# Designing a minibinder for L-rhamnose mutarotase

The target is L-rhamnose mutarotase from Lacipirellulaceae.

Target sequence: MGAHYGPTNPSPEEQVASGVRRFASFVELVPEQEQQYRKMHAEVWPQVVAACKRANMRNYCIWIQEIGDKKYVFRHFEYTGSDPEADFAAVAEDPTIKEQWWPLTDGCMRPVPGTPADEMWREADLAMHLP

Starting binder sequence: MRLREFLRDFSFYELLRLFGGDPRKVIYYFANDPEFREFVRENGDDFTAEDLMEEFGFSDRFAYFILFFYRQFFLQ

Co-folded model of the target and the binder:
Amino acid sequence: MGAHYGPTNPSPEEQVASGVRRFASFVELVPEQEQQYRKMHAEVWPQVVAACKRANMRNYCIWIQEIGDKKYVFRHFEYTGSDPEADFAAVAEDPTIKEQWWPLTDGCMRPVPGTPADEMWREADLAMHLP
Amino acid sequence: MRLREFLRDFSFYELLRLFGGDPRKVIYYFANDPEFREFVRENGDDFTAEDLMEEFGFSDRFAYFILFFYRQFFLQ
């Protein structure tokens, strides 16, 4: 009982073959930190932008939506590299991100129920892509 | 509960959920822990993220989170 692949929902192998993978995820936004989160993302630090670009990330979008009495952040980006483990590790090792950016953004978020214990963001499955 | 015992049962992200994502509550918990207080007494409060990783087994990301907010709330 897993994913259902077809002409408009590429398998992981088909995504790799096309040269673009898509990642979507979501997390709860801490209510007291919403304005800080919005301010940080209205003017993302140049060093963070550069680190994401070096990691082959593009079309990086963040949405904020209230559902019930809580707010959530939804994130999507395209990845065009060939080694996501290495590229994402390089983001994690960027001094600005590691020492400042992530501590601040981590303080704005909390994992939703069902998120794996070693993750902040809960991943969503790709179900459809129309170029 | 001792810090090391607590960390056996909870990951960084589980801890954030427990404290509602509030960095002050997380830092208050660790700053008042007897093992952490002993560590600071013995080693000073100019410790690094690497010191936290070695002493307490923190993940890289958690060590930097703790260091950032400890400096912000406890060091001026």

All structures and binding outcomes here are computed predictions, and none has been measured in the laboratory.

## Helices 2 and 6 and the loop at position 11

Trial 1. Binder E14 rests against target A117, and binder F69 against target P103. What do E14N and F69L do together?

Prediction: The ranking is about the same, so the starting design remains the current lead. N14 only grazes A117 and L69 has no stable target contact, suggesting that neither original contact is essential.

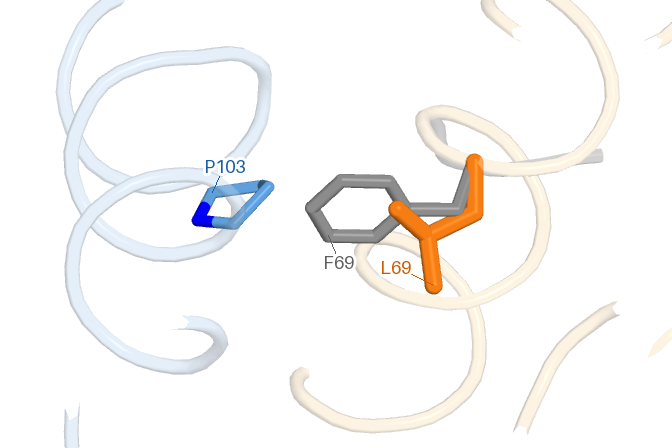
F69L beside target P103, with the old side chain gray, the new one orange and target residues blue. In every panel, a dashed line is a polar contact in that particular model; the description keeps to bonds found in a majority of the models.

Trial 2. Binder F12, in helix 2, just brushes target D106. How does F12G fare?

Prediction: Predicted affinity increases, and this becomes the current lead. G12 makes no lasting target contact, but binder S11 now nestles against target A117 and D118, and binder Y13 hydrogen-bonds to target D106. Removing the ring may let these neighbors settle closer.

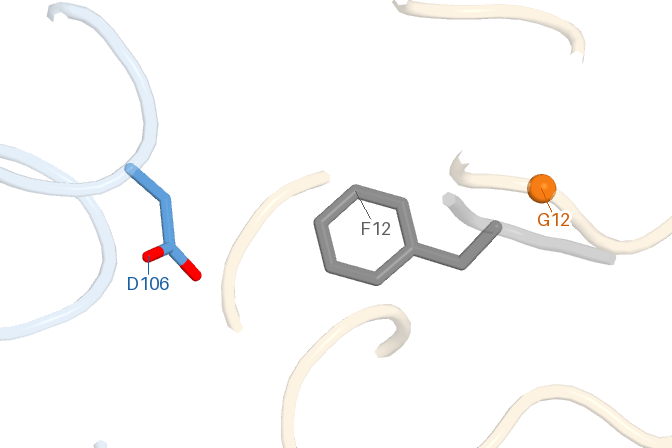
F12G near target D106.

Trial 3. Binder S11 touches target A117 and D118. Binder Y13 hydrogen-bonds to target D106 and lies along D118, E119 and M120, while binder D60 sits near the similarly charged target E93. What follows from S11D, Y13L and D60E?

Prediction: The calculation disfavors the set. D11 hydrogen-bonds to the D118 backbone but brings two negative charges together. L13 keeps the packing without the D106 bond, and E60, still near E93, forms a salt bridge with target K98. Charge repulsion at position 11 or the missing ring at 13 could be responsible.

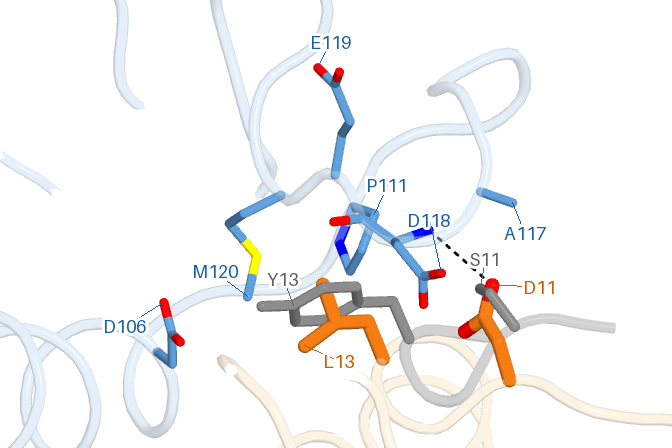
Y13L and S11D with target D106, P111 and A117 through M120.

Trial 4. Binder S11 meets target A117 and D118; in helix 6, F65 meets target D106, and F69 meets target P103 and G107. What about S11T, F65N and F69H?

Prediction: This is expected to be a far weaker binder, and it cannot be placed reliably on the target. Making two hydrophobic positions polar may undermine helix 6 packing, though no replacement is tested alone.

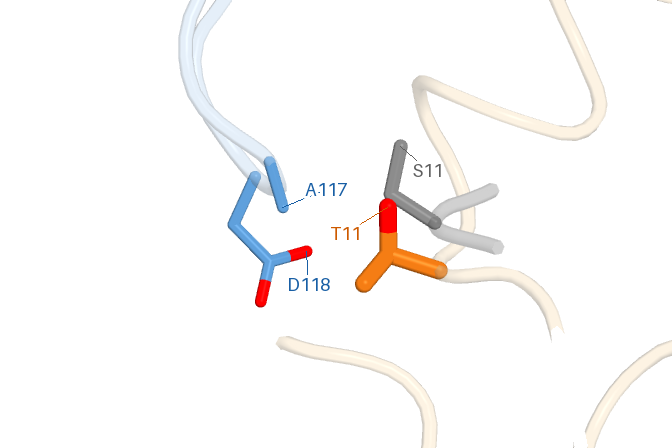
S11T with target A117 and D118.

Trial 5. Binder R17 forms a salt bridge with target E28, hydrogen-bonds to the P111 backbone, touches P113 and lies near positive K70. Binder Y64 covers target K98 and E99, and binder F65 touches target D106. How do R17A, Y64W and F65H rank?

Prediction: They rank lower. A17 touches only target R110, W64 keeps the tyrosine's partners, and H65 shifts to target P103, hydrogen-bonding to its backbone. The contacts gained in trial 2 disappear. Losing arginine's reach is one plausible cause among several.

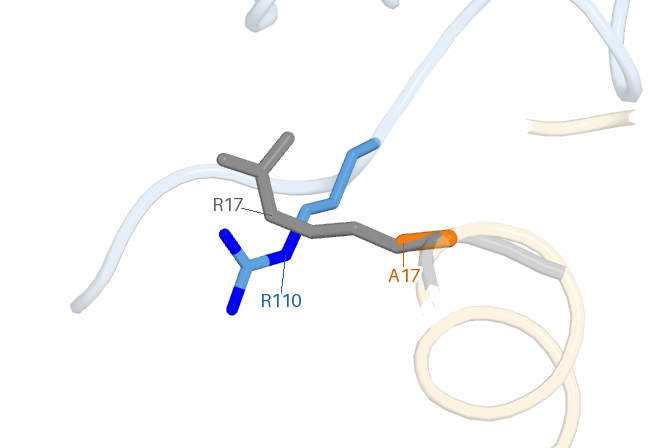
R17A near target R110, with the old binder laid onto the new pose.

Trial 6. Binder F68 lies against target Q100, P103 and L104. What is the effect of F68V?

Prediction: Predicted affinity decreases. V68 reaches only P103, and binder R17 also loses touch with target P113. Valine is probably too short to cover this largely nonpolar patch.

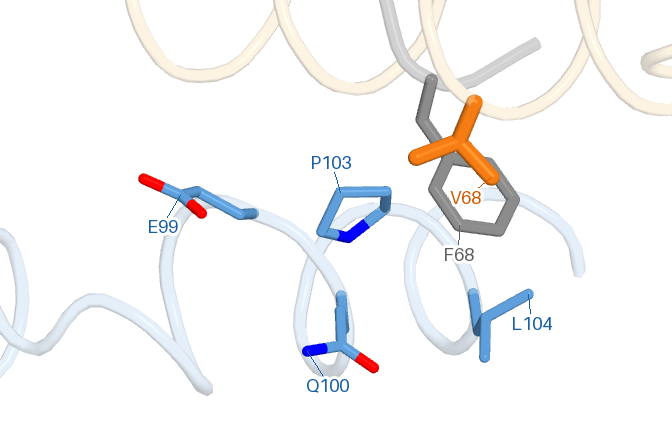
F68V with target E99, Q100, P103 and L104.

Trial 7. Binder F65 leans on target D106. Does F65M change the ranking?

Prediction: The replacement is expected to hurt. M65 touches target P103 as well as D106, and binder S11 gains a hydrogen bond to the target A117 backbone. However, S11 loses target D118, and binder Y13 loses its D106 bond and E119 contact. A rigid ring may position the binder better than a flexible chain.

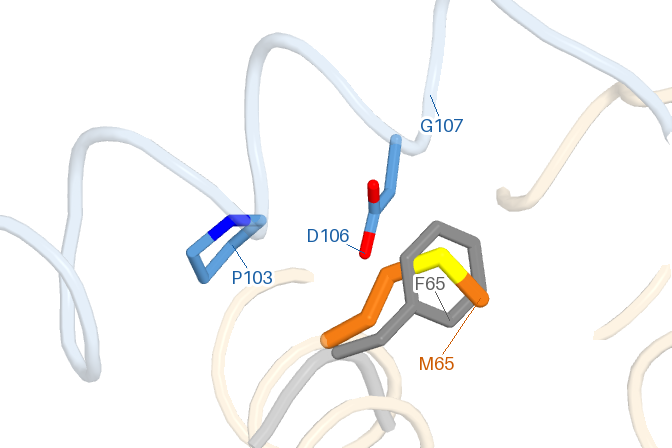
F65M with target P103, D106 and G107.

## Helices 2 and 3 and the loop between them

Trial 8. Binder Y13 bonds to target D106 and lines D118 through M120, while binder P23, in helix 3, skims target G107. What happens with Y13R and P23I?

Prediction: The pair is expected to make a weaker binder. R13 forms a salt bridge with D106 and touches target P111 and M120, but leaves D118 and E119. I23 sits against G107, and binder D60 pairs with target K98. The new salt bridges may not repay the lost aromatic packing.

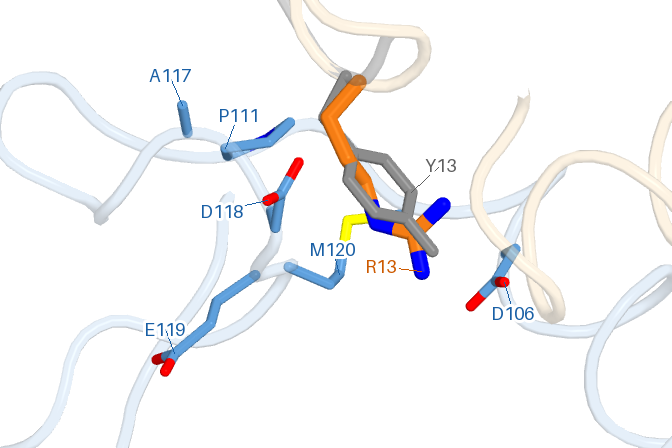
Y13R with target D106, P111 and A117 through M120.

Trial 9. Binder R17 engages target E28, P111 and P113. In the following loop, binder G21 lightly touches target V30, G107, M109 and R110. What do R17A and G21Y bring?

Prediction: The variant ranks far lower, with no dependable bound arrangement. R17A did not prevent docking in trial 5, so tyrosine may crowd the loop, although the accompanying replacements differ.

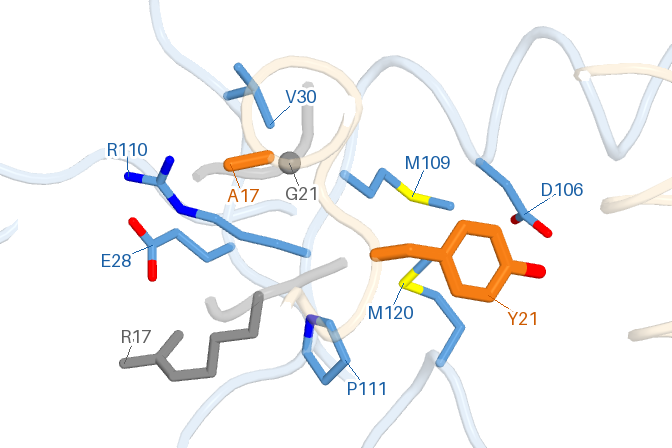
R17A and G21Y laid onto the earlier design's pose, with target E28, V30, D106, M109, R110, P111 and M120.

Trial 10. Binder Y13 hydrogen-bonds to target D106 and rests along D118 through M120. How does Y13F, which removes the hydroxyl, compare?

Prediction: Predicted affinity is essentially unchanged, and the F12G design remains the current lead. F13 contacts D106, D118 and M120 without the hydrogen bond, suggesting that the ring matters more than the hydroxyl.

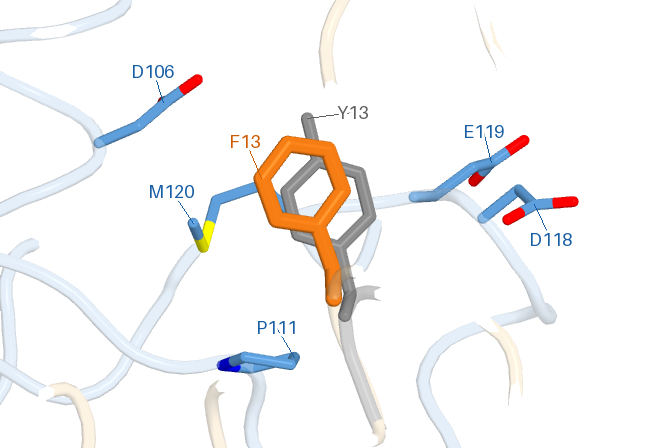
Y13F with target D106, P111, D118, E119 and M120.

Trial 11. Binder R17 has its links to target E28, P111 and P113. Binder R61, in helix 6, lies against target W102 and forms a salt bridge with D106. What results from R17W and R61S?

Prediction: The calculation strongly disfavors the pair and yields no trustworthy complex. Neither new side chain can form a salt bridge, and tryptophan may fit poorly, but their effects cannot be separated.

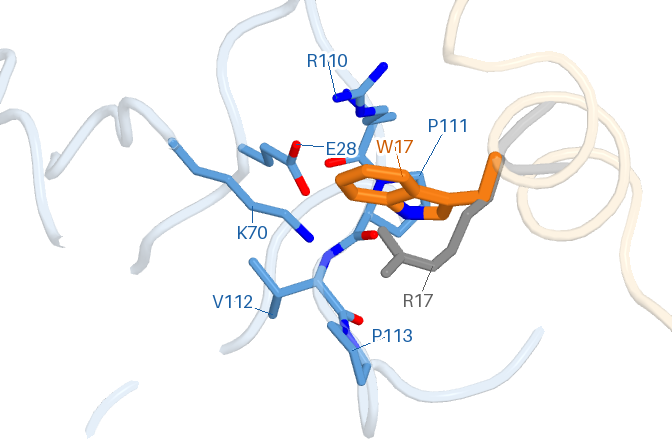
R17W laid onto the earlier design's pose, with target E28, K70 and R110 through P113.

Trial 12. In helix 3, binder P23 has only a glancing contact with target G107, and binder F30 has no consistent target partner. Where do P23Y and F30L rank?

Prediction: They rank far higher, and both enter the current lead. Y23 lies against G107, L30 stays off the target, and binder F69 loses its G107 contact. These small shifts do not explain so large a gain; changes within the binder's fold may contribute.

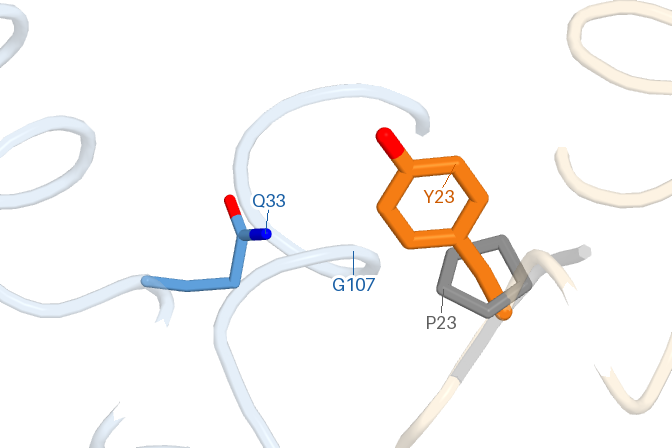
P23Y with target Q33 and G107.

## Helices 4 and 6

Trial 13. Binder E38, in helix 4, has no regular target contact, and binder D60 is near negative target E93. What comes of E38R and D60E?

Prediction: The ranking hardly moves, and neither is kept. R38 stays off the target. E60 again bridges to target K98 while remaining near E93, so attraction and repulsion may offset each other. This makes D60E a less likely cause of the decline in trial 3.

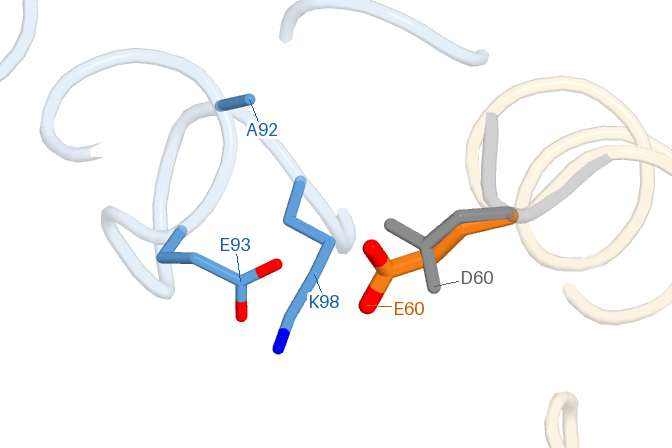
D60E with target A92, E93 and K98.

## Helices 2 and 3 and the target surface from D106 to M120

Trial 14. Binder L16 grazes target D106, M109 and M120. Binder Y23 contacts target G107, while binder I27 has no stable target partner. How do L16Y, Y23I and I27V fare?

Prediction: The calculation favors them, and all three join the current lead. Y16 hydrogen-bonds to the backbones of D106 and M109 and fits against target R110, P111 and M120. Neither I23 nor V27 holds a target contact. Binder R17 loses its salt bridge to target E28, but also its proximity to positive K70 and R110. Tyrosine's ring and hydroxyl offer the likeliest explanation, though L16Y is not tested alone.

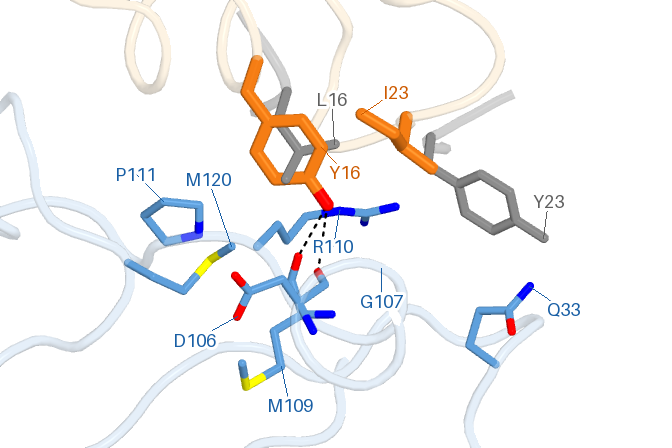
L16Y and Y23I with target Q33, D106, G107, M109, R110, P111 and M120.

Trial 15. Binder Y13 now lies along target D118, E119 and M120 without the D106 bond. What does Y13E do?

Prediction: Predicted affinity decreases sharply. E13 retains only D118. Glutamate probably gives up the ring's packing while adding negative charge beside an acidic stretch.

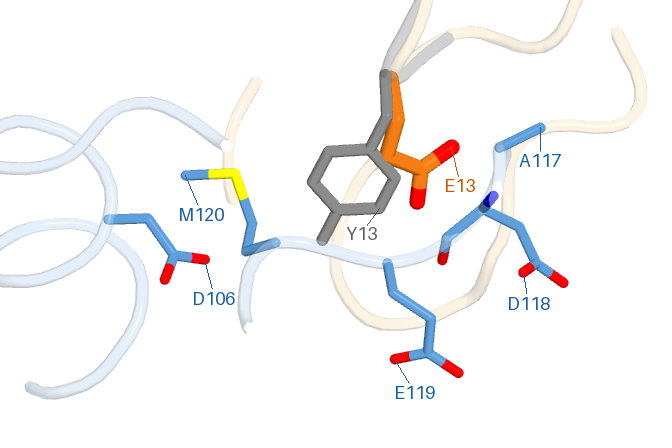
Y13E with target D106 and A117 through M120.

Trial 16. Binder Y13 spans target D118 through M120, and binder F62, in helix 6, has no persistent target contact. What is the outcome of Y13R and F62A?

Prediction: The variant is expected to be a much weaker binder. R13 touches only D118, A62 stays off the target, and binder E14 loses target A117. New contacts from binder D60 to target K98 and binder F69 to target P103 appear not to compensate. Losing the ring at 13 fits the earlier trials, though F62A may also loosen the fold.

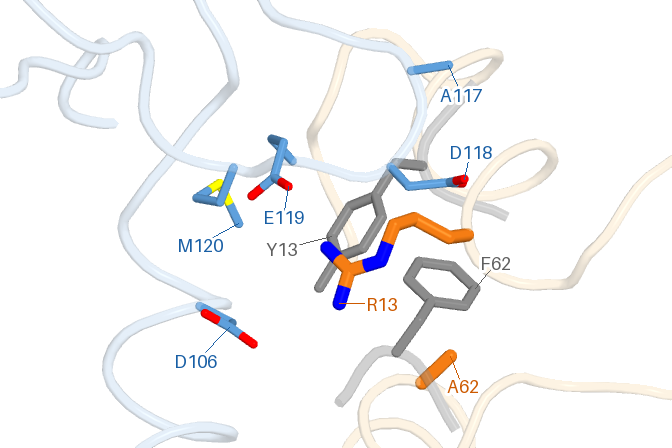
Y13R and F62A with target D106 and A117 through M120.

## The whole interface

The best design comes from trial 14 and carries F12G, L16Y, P23I, I27V and F30L relative to the start. It ranks far higher than the starting binder, and its interface is predicted with confidence.

Final binder sequence: MRLREFLRDFSGYELYRLFGGDIRKVVYYLANDPEFREFVRENGDDFTAEDLMEEFGFSDRFAYFILFFYRQFFLQ

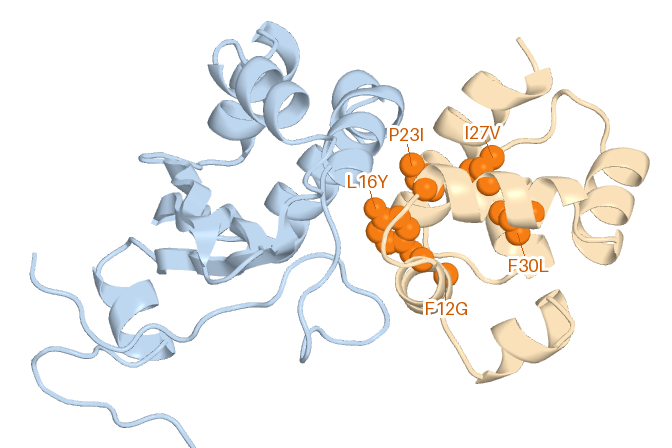
The final complex, with the target pale blue, the binder pale orange and side chains that differ from the start as orange spheres.

The predictions favor aromatic side chains on two binder helices. In helix 2, position 13 suits tyrosine or phenylalanine against target D118 through M120, and tyrosine at 16 appears to supply both packing and backbone hydrogen bonds. Glycine is favored over phenylalanine at 12. In helix 6, F65 covers target P103, D106 and G107, F68 covers P103 and L104, and Y64 lies on K98 and E99.

With less certainty, since they change only in combinations, the predictions favor keeping binder S11 by target A117 and D118, binder R17 by target P111, T115 and P116, and binder R61 by target W102 and D106.

They argue against nonaromatic residues at 13, especially glutamate, against methionine or polar residues at 65, against valine at 68, and possibly against bulk at 21. An added salt bridge is no guarantee of higher predicted affinity on this surface.